# Working out a minibinder for a DUF4412 domain-containing protein

The target is a DUF4412 domain-containing protein from Flavobacterium.

Target sequence: MKKITLLLAALVLSATHSYAQIKVTKIKNKDKDHYIATVIGYPVTGVYSYVNQIEPITILNPDGTGIMQNEDLVKENIIWGIECTESGVPVFKEGFNSASYSFWYKKSDTAKSKSEDENEWILQSFSIHHDKMKMFISGERVKEYIE

Starting minibinder sequence: MTKLEQRRARVAELIEEAKSLPEENQKELREILEFYAKKGVNTVMDLEQYMHDLSMFIEDARKAAAAQ

In silico complex, binder last:
Amino acid sequence: MKKITLLLAALVLSATHSYAQIKVTKIKNKDKDHYIATVIGYPVTGVYSYVNQIEPITILNPDGTGIMQNEDLVKENIIWGIECTESGVPVFKEGFNSASYSFWYKKSDTAKSKSEDENEWILQSFSIHHDKMKMFISGERVKEYIE
Amino acid sequence: MTKLEQRRARVAELIEEAKSLPEENQKELREILEFYAKKGVNTVMDLEQYMHDLSMFIEDARKAAAAQ
């Protein structure tokens, strides 16, 4: 009971930090609303690189900005988040020794509002492999974590 | 569509590769296959999760063999 209370409090605080520190709007994709956050209880921010390679990379910043690099090594500025409920609870599916989340991103070209043109948001898988302490974007870009 | 077919093909390739691993790995391979058979694999994201679990399993098995 005490652990469940602390977990719920941590999730609420994390969602509050996401909303307070970055301009998080709900996003639309194909006329459906989704909610995203940058905090899910794992150290998801940082640099991901292709398996066995130094590049291409993806950089996820805590403020919901980042960089996505394609195979031509051109770096694109992005905004990103991981799907959650409206109250900020992360949404995921359990795998064999993993959890899979919905990773949303879109190219950011301006400093204006991020709530327009929901069809530009791209969905990719984000998986956490707890027994290996590895995280993947789309199965191709990997980052290791501790704990 | 084509992405769904690509992911299904990739899962099939990984399963065949995993069957070539030493006998000591085959019990865990069966557990992975049974888990996803029970869970159901219907979307691209389901297949990607399956791919990840298979790939990580194979990588660990090969690292363990190389360390011996």

All the structures and binding effects below are computed, not measured, and would need experiments to confirm them.

## The target's Phe96 loop and the strand beside it

The starting binder is the first working design. On its helix 2, Phe35 lies against Gly95 and Phe96 in a target loop. On helix 3, Met45 rests on the target's Ser102, Leu123 and Ser125. What happens with F35N (phenylalanine to asparagine) + M45I?

Result: This mutant scores below the working design, which stays as it is. The model gives no trustworthy placement for either new side chain. Asparagine is smaller and polar, so it probably covers Phe96 less well, but the pair cannot be separated.

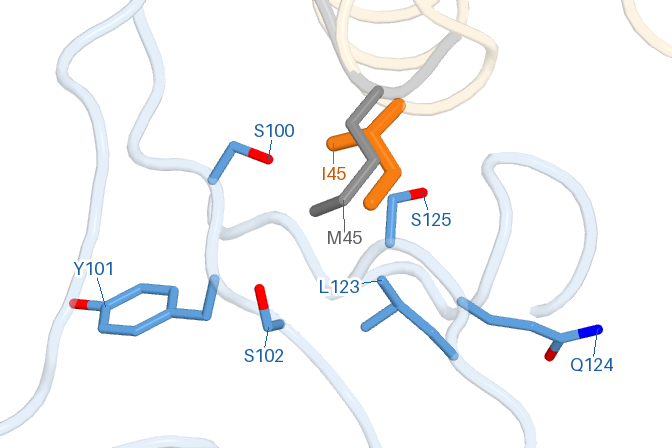
Close-up of M45I, with the old side chain gray, the new one orange and the target's residues, including Leu123 and Ser125, blue. In every panel, a dashed line is a polar contact in that particular model; the discussion ignores those that don't recur across predictions.

Binder residues Glu48 and Asp53 are both on helix 3. Glu48 hydrogen-bonds to the target's Ser125; Asp53 hydrogen-bonds to Ser98, His129 and the backbone of Phe96. Can larger or greasier side chains serve here, as in E48Y + D53L?

Result: The mutant is a poorer predicted binder, and the working design is kept. No reliable pose emerges. Leucine cannot form the side-chain hydrogen bonds that aspartate makes, a likely part of the cost, though E48Y may contribute too.

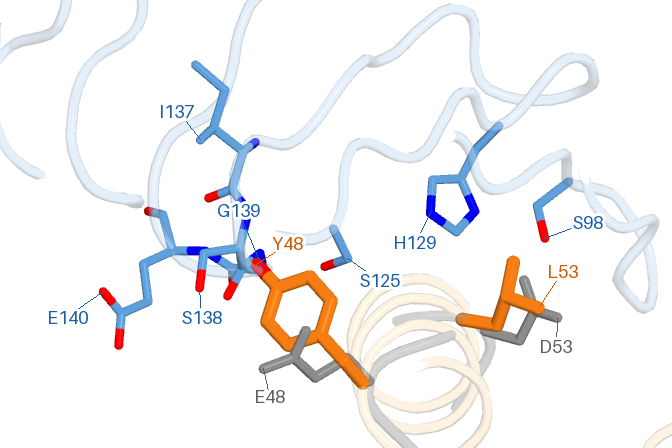
Close-up of E48Y and D53L, laid onto the earlier design's pose, near the target's Ser98, Ser125 and His129.

Back on helix 2, the binder's Phe35 covers Gly95 and Phe96, while its neighbour Tyr36 makes only slight contact with Gly95, Phe96 and Ser98. How does the loop respond to two acids, F35E + Y36E?

Result: The pair is predicted to be damaging, so neither change is carried forward. The new contacts cannot be read with confidence. Charged side chains are probably poor partners for an aromatic target residue such as Phe96.

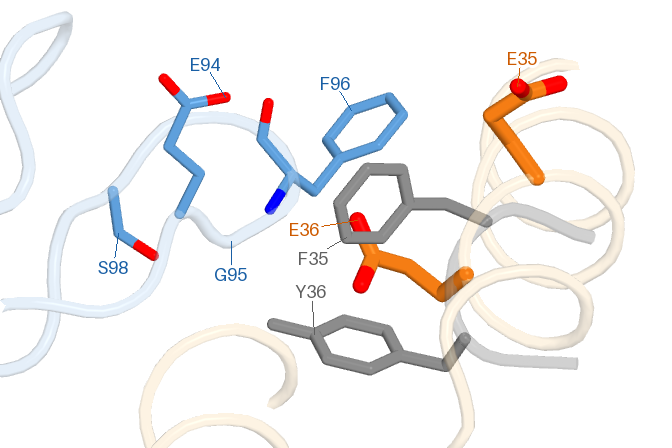
Close-up of F35E and Y36E, laid onto the earlier design's pose, near the target's Gly95 and Phe96.

Gln49, on the binder's helix 3, hydrogen-bonds to the backbone of the target's Lys93 and rests on Gly95 and Ser100. Would a large aromatic ring do the job, as in Q49W?

Result: Q49W alone scores below the working design, which remains unchanged. Its pose is uncertain. Tryptophan is much bulkier than glutamine, and may not fit where glutamine does.

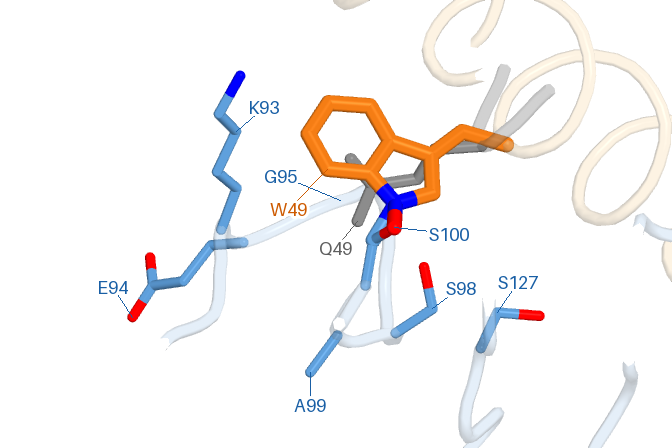
Close-up of Q49W, near the target's Lys93, Gly95 and Ser100.

## Helix 1 and the target's Lys93 edge

Glu13 sits on the binder's helix 1 and has no steady contact with the target. Does reversing its charge, E13R, matter at all?

Result: E13R scores above the working design and becomes the new one. Arg13 still touches nothing on the target. Elsewhere, Gln49 gains a hydrogen bond to the backbone of Glu94 and His52 gains one to His129, while some other contacts are lost. These small shifts do not explain the gain.

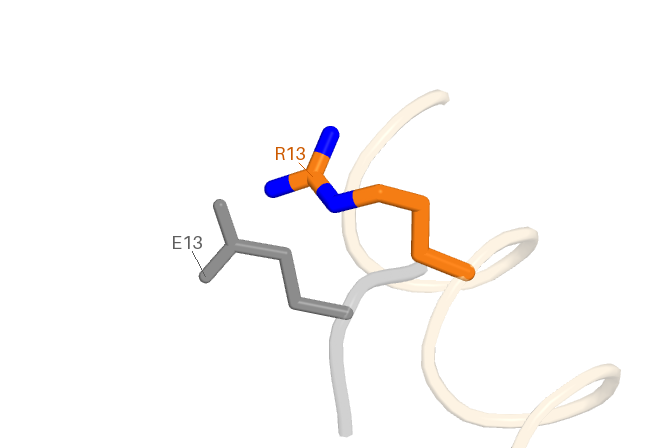
Close-up of E13R, where no target residue is close enough to be drawn.

The binder's Ile32, on helix 2, covers the target's Phe96; Met45, on helix 3, now lies against Leu123 and Ser125. What does I32L + M45E do?

Result: The mutant is a better predicted binder, and both changes are carried forward. Leu32 still covers Phe96. Glu45 gives up the old packing and lightly touches Lys93, whose opposite charge may help. The binder's Glu28 also comes near the target's Asp131, a pairing of like charges. This mutant alone cannot divide the credit.

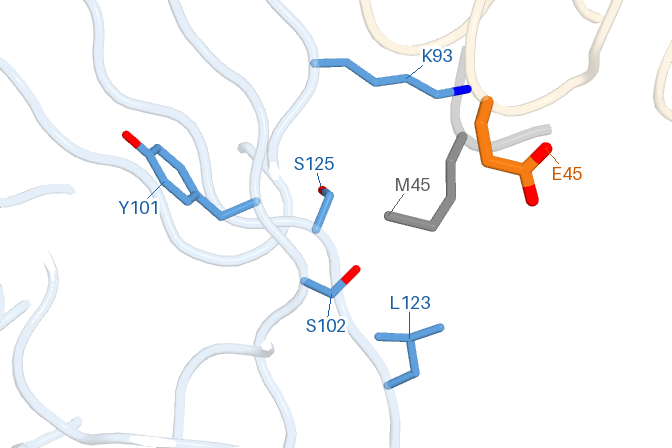
Close-up of M45E, near the target's Lys93, Leu123 and Ser125.

## The binder's helix 2 over Phe96

Phe35 still rests on the target's Gly95 and Phe96. Is any large hydrophobic side chain enough there? F35M tests this by itself.

Result: F35M is predicted to be strongly damaging, and the working design stands. There is no dependable pose to inspect. Methionine is hydrophobic but not aromatic, so the ring itself may matter beside Phe96.

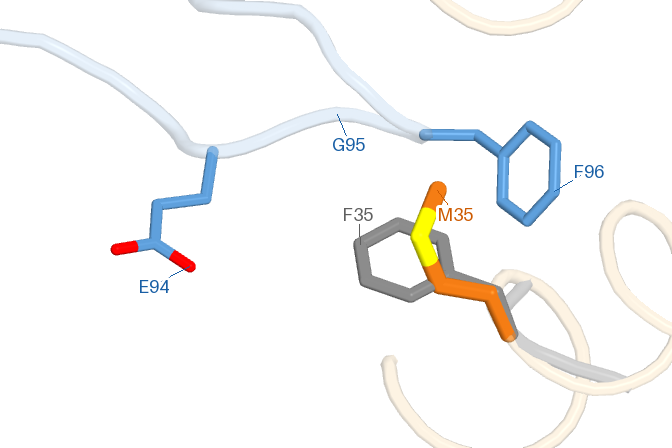
Close-up of F35M, laid onto the earlier design's pose, near the target's Gly95 and Phe96.

Tyr36 makes only light contact with the target's Gly95 and Phe96. Does so slight a contact leave the position free to change, as in Y36M?

Result: No; the mutant scores far below the working design, which is retained. The pose is again unreliable. Methionine lacks tyrosine's ring and hydroxyl, but the slight contacts do not account for so large a loss.

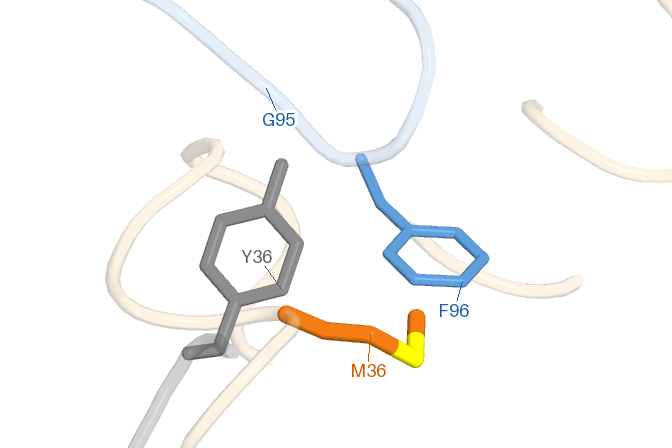
Close-up of Y36M, laid onto the earlier design's pose, near the target's Gly95 and Phe96.

Glu28, one of the binder's helix 2 residues, lies along the target's Phe96 and close to the like-charged Asp131. What if the acid is kept but shortened, E28D?

Result: E28D is a far poorer predicted binder and is not kept. Asp28 only grazes Phe96. The charge is unchanged, so the shorter reach is the likelier problem.

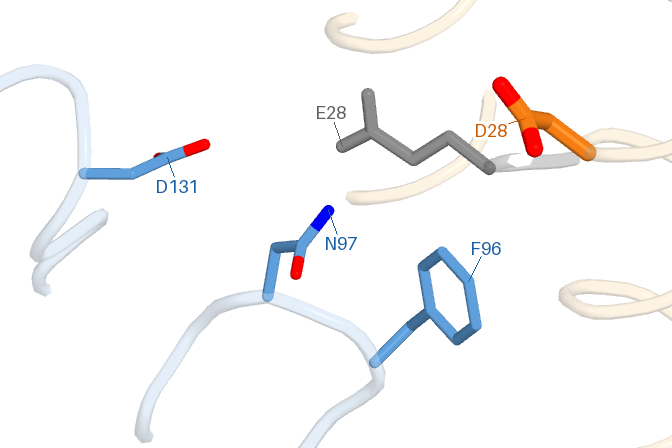
Close-up of E28D, near the target's Phe96 and Asp131.

If reach over Phe96 matters, can a hydrophobic side chain supply it without the negative charge near Asp131? The change is E28L.

Result: E28L scores below the working design, which still stands. Leu28 keeps the packing on Phe96 and removes the like-charge pairing, yet the prediction worsens. The contacts do not show why.

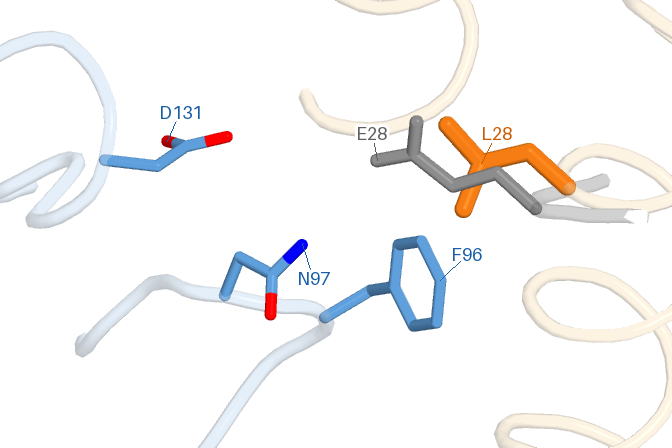
Close-up of E28L, near the target's Phe96 and Asp131.

The binder's Glu31, on helix 2, also covers Phe96. Gln49, across on helix 3, hydrogen-bonds to the backbone of the target's Lys93 and Glu94 and rests on Ser100. How does E31V + Q49N fare?

Result: The mutant scores far below the working design, so both changes are dropped. Val31 still lies against Phe96, but the whole pose shifts, and Asn49 now hydrogen-bonds to Ser100 and Ser125. Asparagine's shorter side chain may be why the Lys93 and Glu94 bonds are lost; the share of each change is unknown.

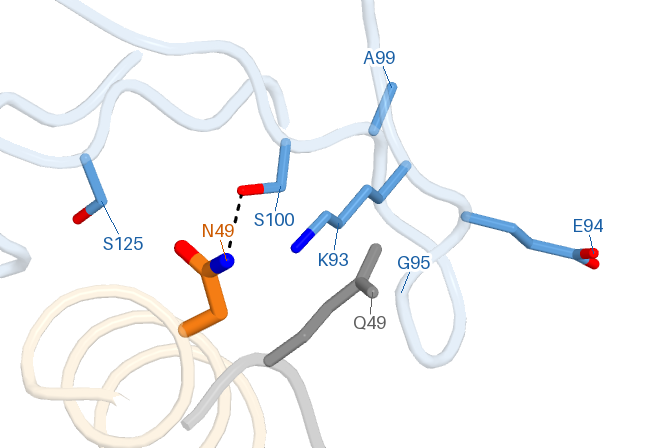
Close-up of Q49N, near the target's Lys93, Glu94, Ser100 and Ser125.

## The middle of helix 3 and the charged edges

His52, on the binder's helix 3, hydrogen-bonds to the target's Ser127 and His129 and lies against His129, Phe136 and Gly139. What follows from trimming it to a methyl group, H52A?

Result: H52A is predicted to be highly advantageous and enters the working design. Ala52 touches only Phe136. In exchange, the binder's Arg7 and Arg10, on helix 1, form salt bridges with the target's Glu140. The smaller side chain may let the binder settle so that these arginines reach it.

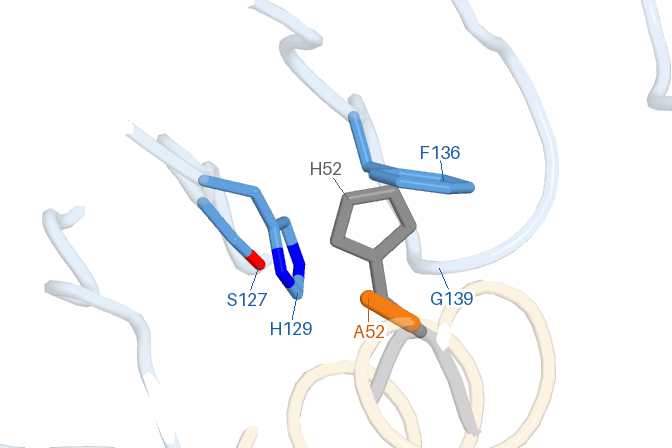
Close-up of H52A, with the old binder laid onto the new pose, near the target's Ser127, His129 and Phe136.

Arg7 now pairs with the target's Glu140, and Asp60, on the binder's helix 3, with Lys132. Can these charged contacts be reworked by R7Y + D60E?

Result: The mutant is a poorer predicted binder, and the working design is unchanged. Tyr7 merely brushes Gln124, Ser138 and Glu140, while Glu60 moves its salt bridge to Lys134 and still rests on Lys132. Losing arginine's positive charge beside Glu140 is a plausible cause, but D60E is not ruled out.

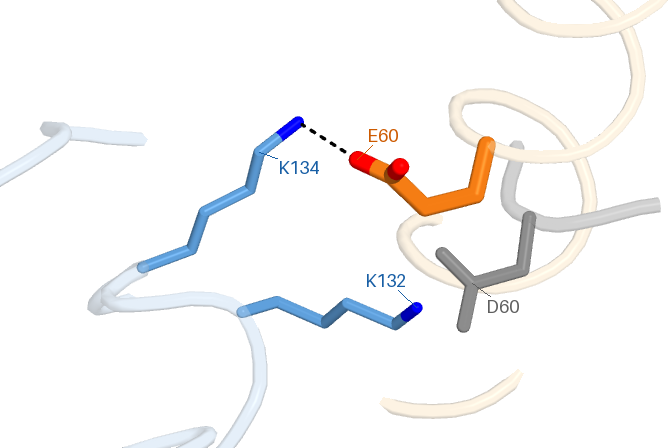
Close-up of D60E, near the target's Lys132 and Lys134.

## Phe96 and the residues that surround it

Leu32 covers the target's Phe96, as Ile32 did before it. What does L32I, which restores the original residue, reveal?

Result: L32I is predicted to be tolerated, scoring about level with the working design, which is kept. Ile32 covers Phe96 just as leucine does; the two are similar in size and equally hydrophobic. The earlier I32L may therefore have added little, though the surrounding design has since changed.

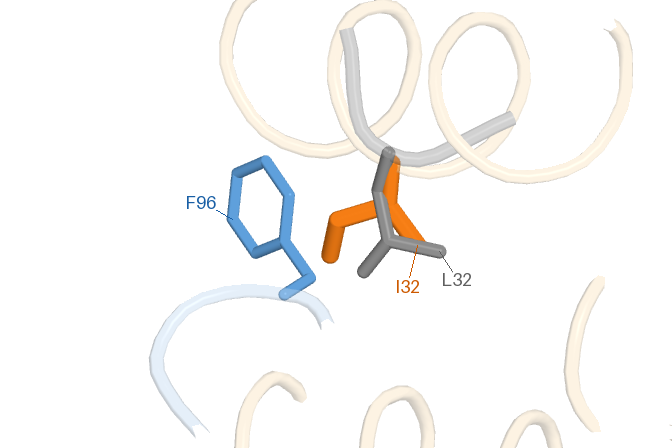
Close-up of L32I, near the target's Phe96.

Glu31 lies against the target's Phe96, and Asp53 hydrogen-bonds to Ser98 and the Phe96 backbone. Can the binder accept E31D + D53L?

Result: The pair is predicted to be severely damaging and is rejected. Neither new side chain has a dependable placement. Leucine cannot replace aspartate's hydrogen bonds, which fits the loss, but E31D may share the blame.

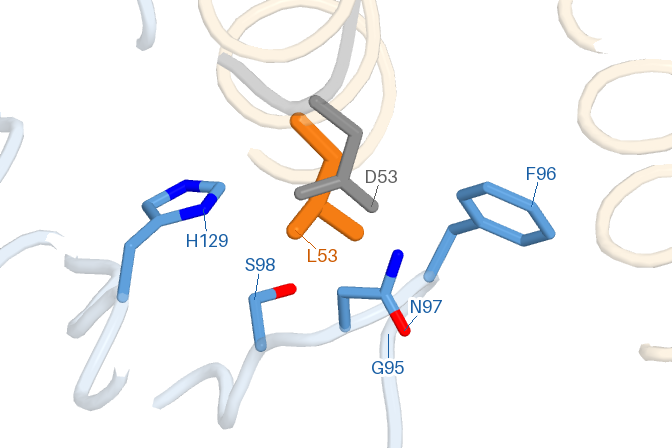
Close-up of D53L, laid onto the earlier design's pose, near the target's Phe96, Ser98 and His129.

What if Asp53 is changed alone, this time to a large aromatic that might stack on the target's Phe96? The change is D53W.

Result: D53W scores far below the working design, which stays in place. The pose is not reliable. Tryptophan is bulky and lacks aspartate's charge, so it probably cannot fill the same role beside Ser98 and Phe96.

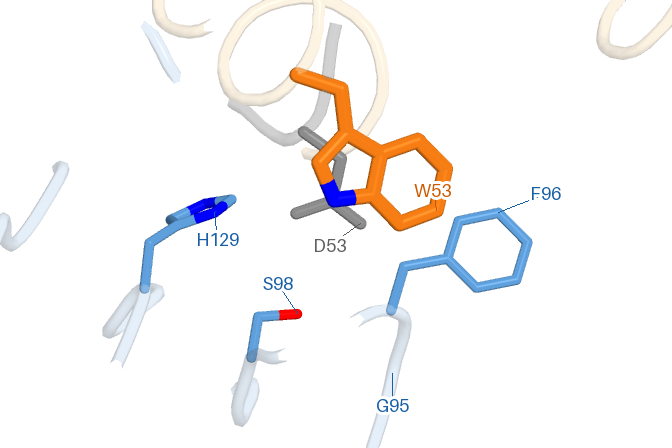
Close-up of D53W, near the target's Phe96, Ser98 and His129.

## The target's His129 and Phe136 strands

Ala52 makes a small contact with the target's Phe136. Would a larger hydrophobic side chain, A52L, improve on it?

Result: A52L scores below the working design and is not adopted. Leu52 reaches His129, Phe136 and Gly139, but Arg10 loses its salt bridge with Glu140 and Glu48 its hydrogen bond to the Ser125 backbone. The added bulk may disturb these neighbours.

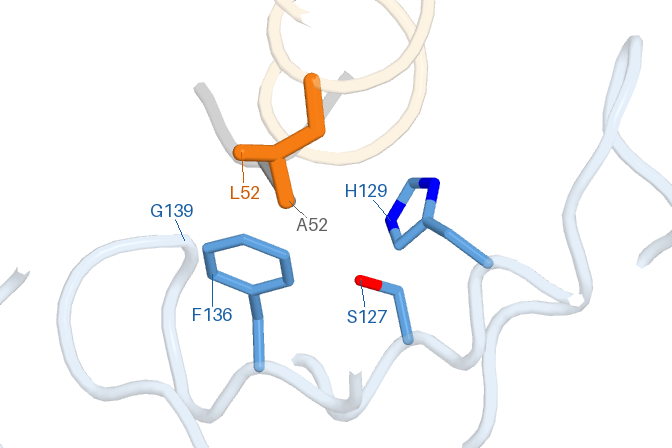
Close-up of A52L, near the target's His129, Phe136 and Gly139.

The best design is therefore the working design that carries E13R, I32L, M45E and H52A. It is predicted to bind far better than the starting binder.

Final binder sequence: MTKLEQRRARVARLIEEAKSLPEENQKELRELLEFYAKKGVNTVEDLEQYMADLSMFIEDARKAAAAQ

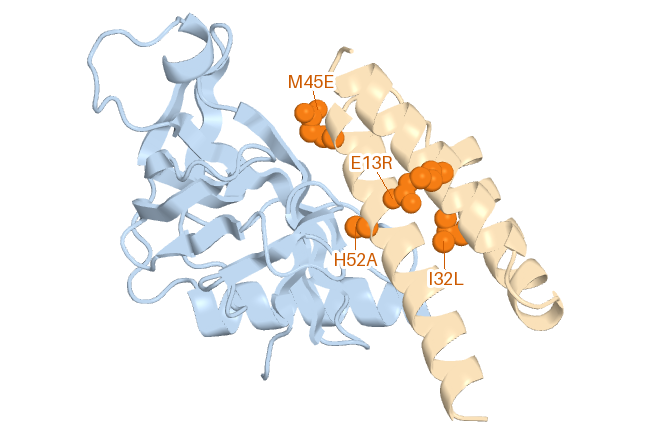
The whole final complex, with the target pale blue, the binder pale orange and the side chains that differ from the start shown as orange spheres.

## What this target wants from a binder

The predictions favor a snug cover over the target's Phe96. Phe35 is best left aromatic, since even methionine scores far lower, and Tyr36 is best kept despite its light contact. Position 32 accepts leucine or isoleucine. Position 28 favors glutamate over both a shorter acid and leucine.

On helix 3, Asp53 suits the polar surroundings of Ser98 and the Phe96 backbone; tryptophan alone is strongly disfavored, and leucine fails in both pairs that contain it. Gln49 also looks worth keeping: tryptophan scores lower, and asparagine does so alongside E31V. Position 52 favors a small side chain, with alanine ahead of both histidine and leucine, even though those touch more of the target.

At the edges, opposite charges look useful: arginines 7 and 10 toward Glu140, Asp46 and perhaps Glu45 toward Lys93, Glu59 toward Lys134, and Asp60 toward Lys132. The evidence here is thinner, because Arg10, Asp46 and Glu59 are never changed and the others change only in pairs. What the predictions advise against is bulk at positions 49 and 52, acids facing Phe96 at 35 and 36, and the assumption that more contact always means a better binder.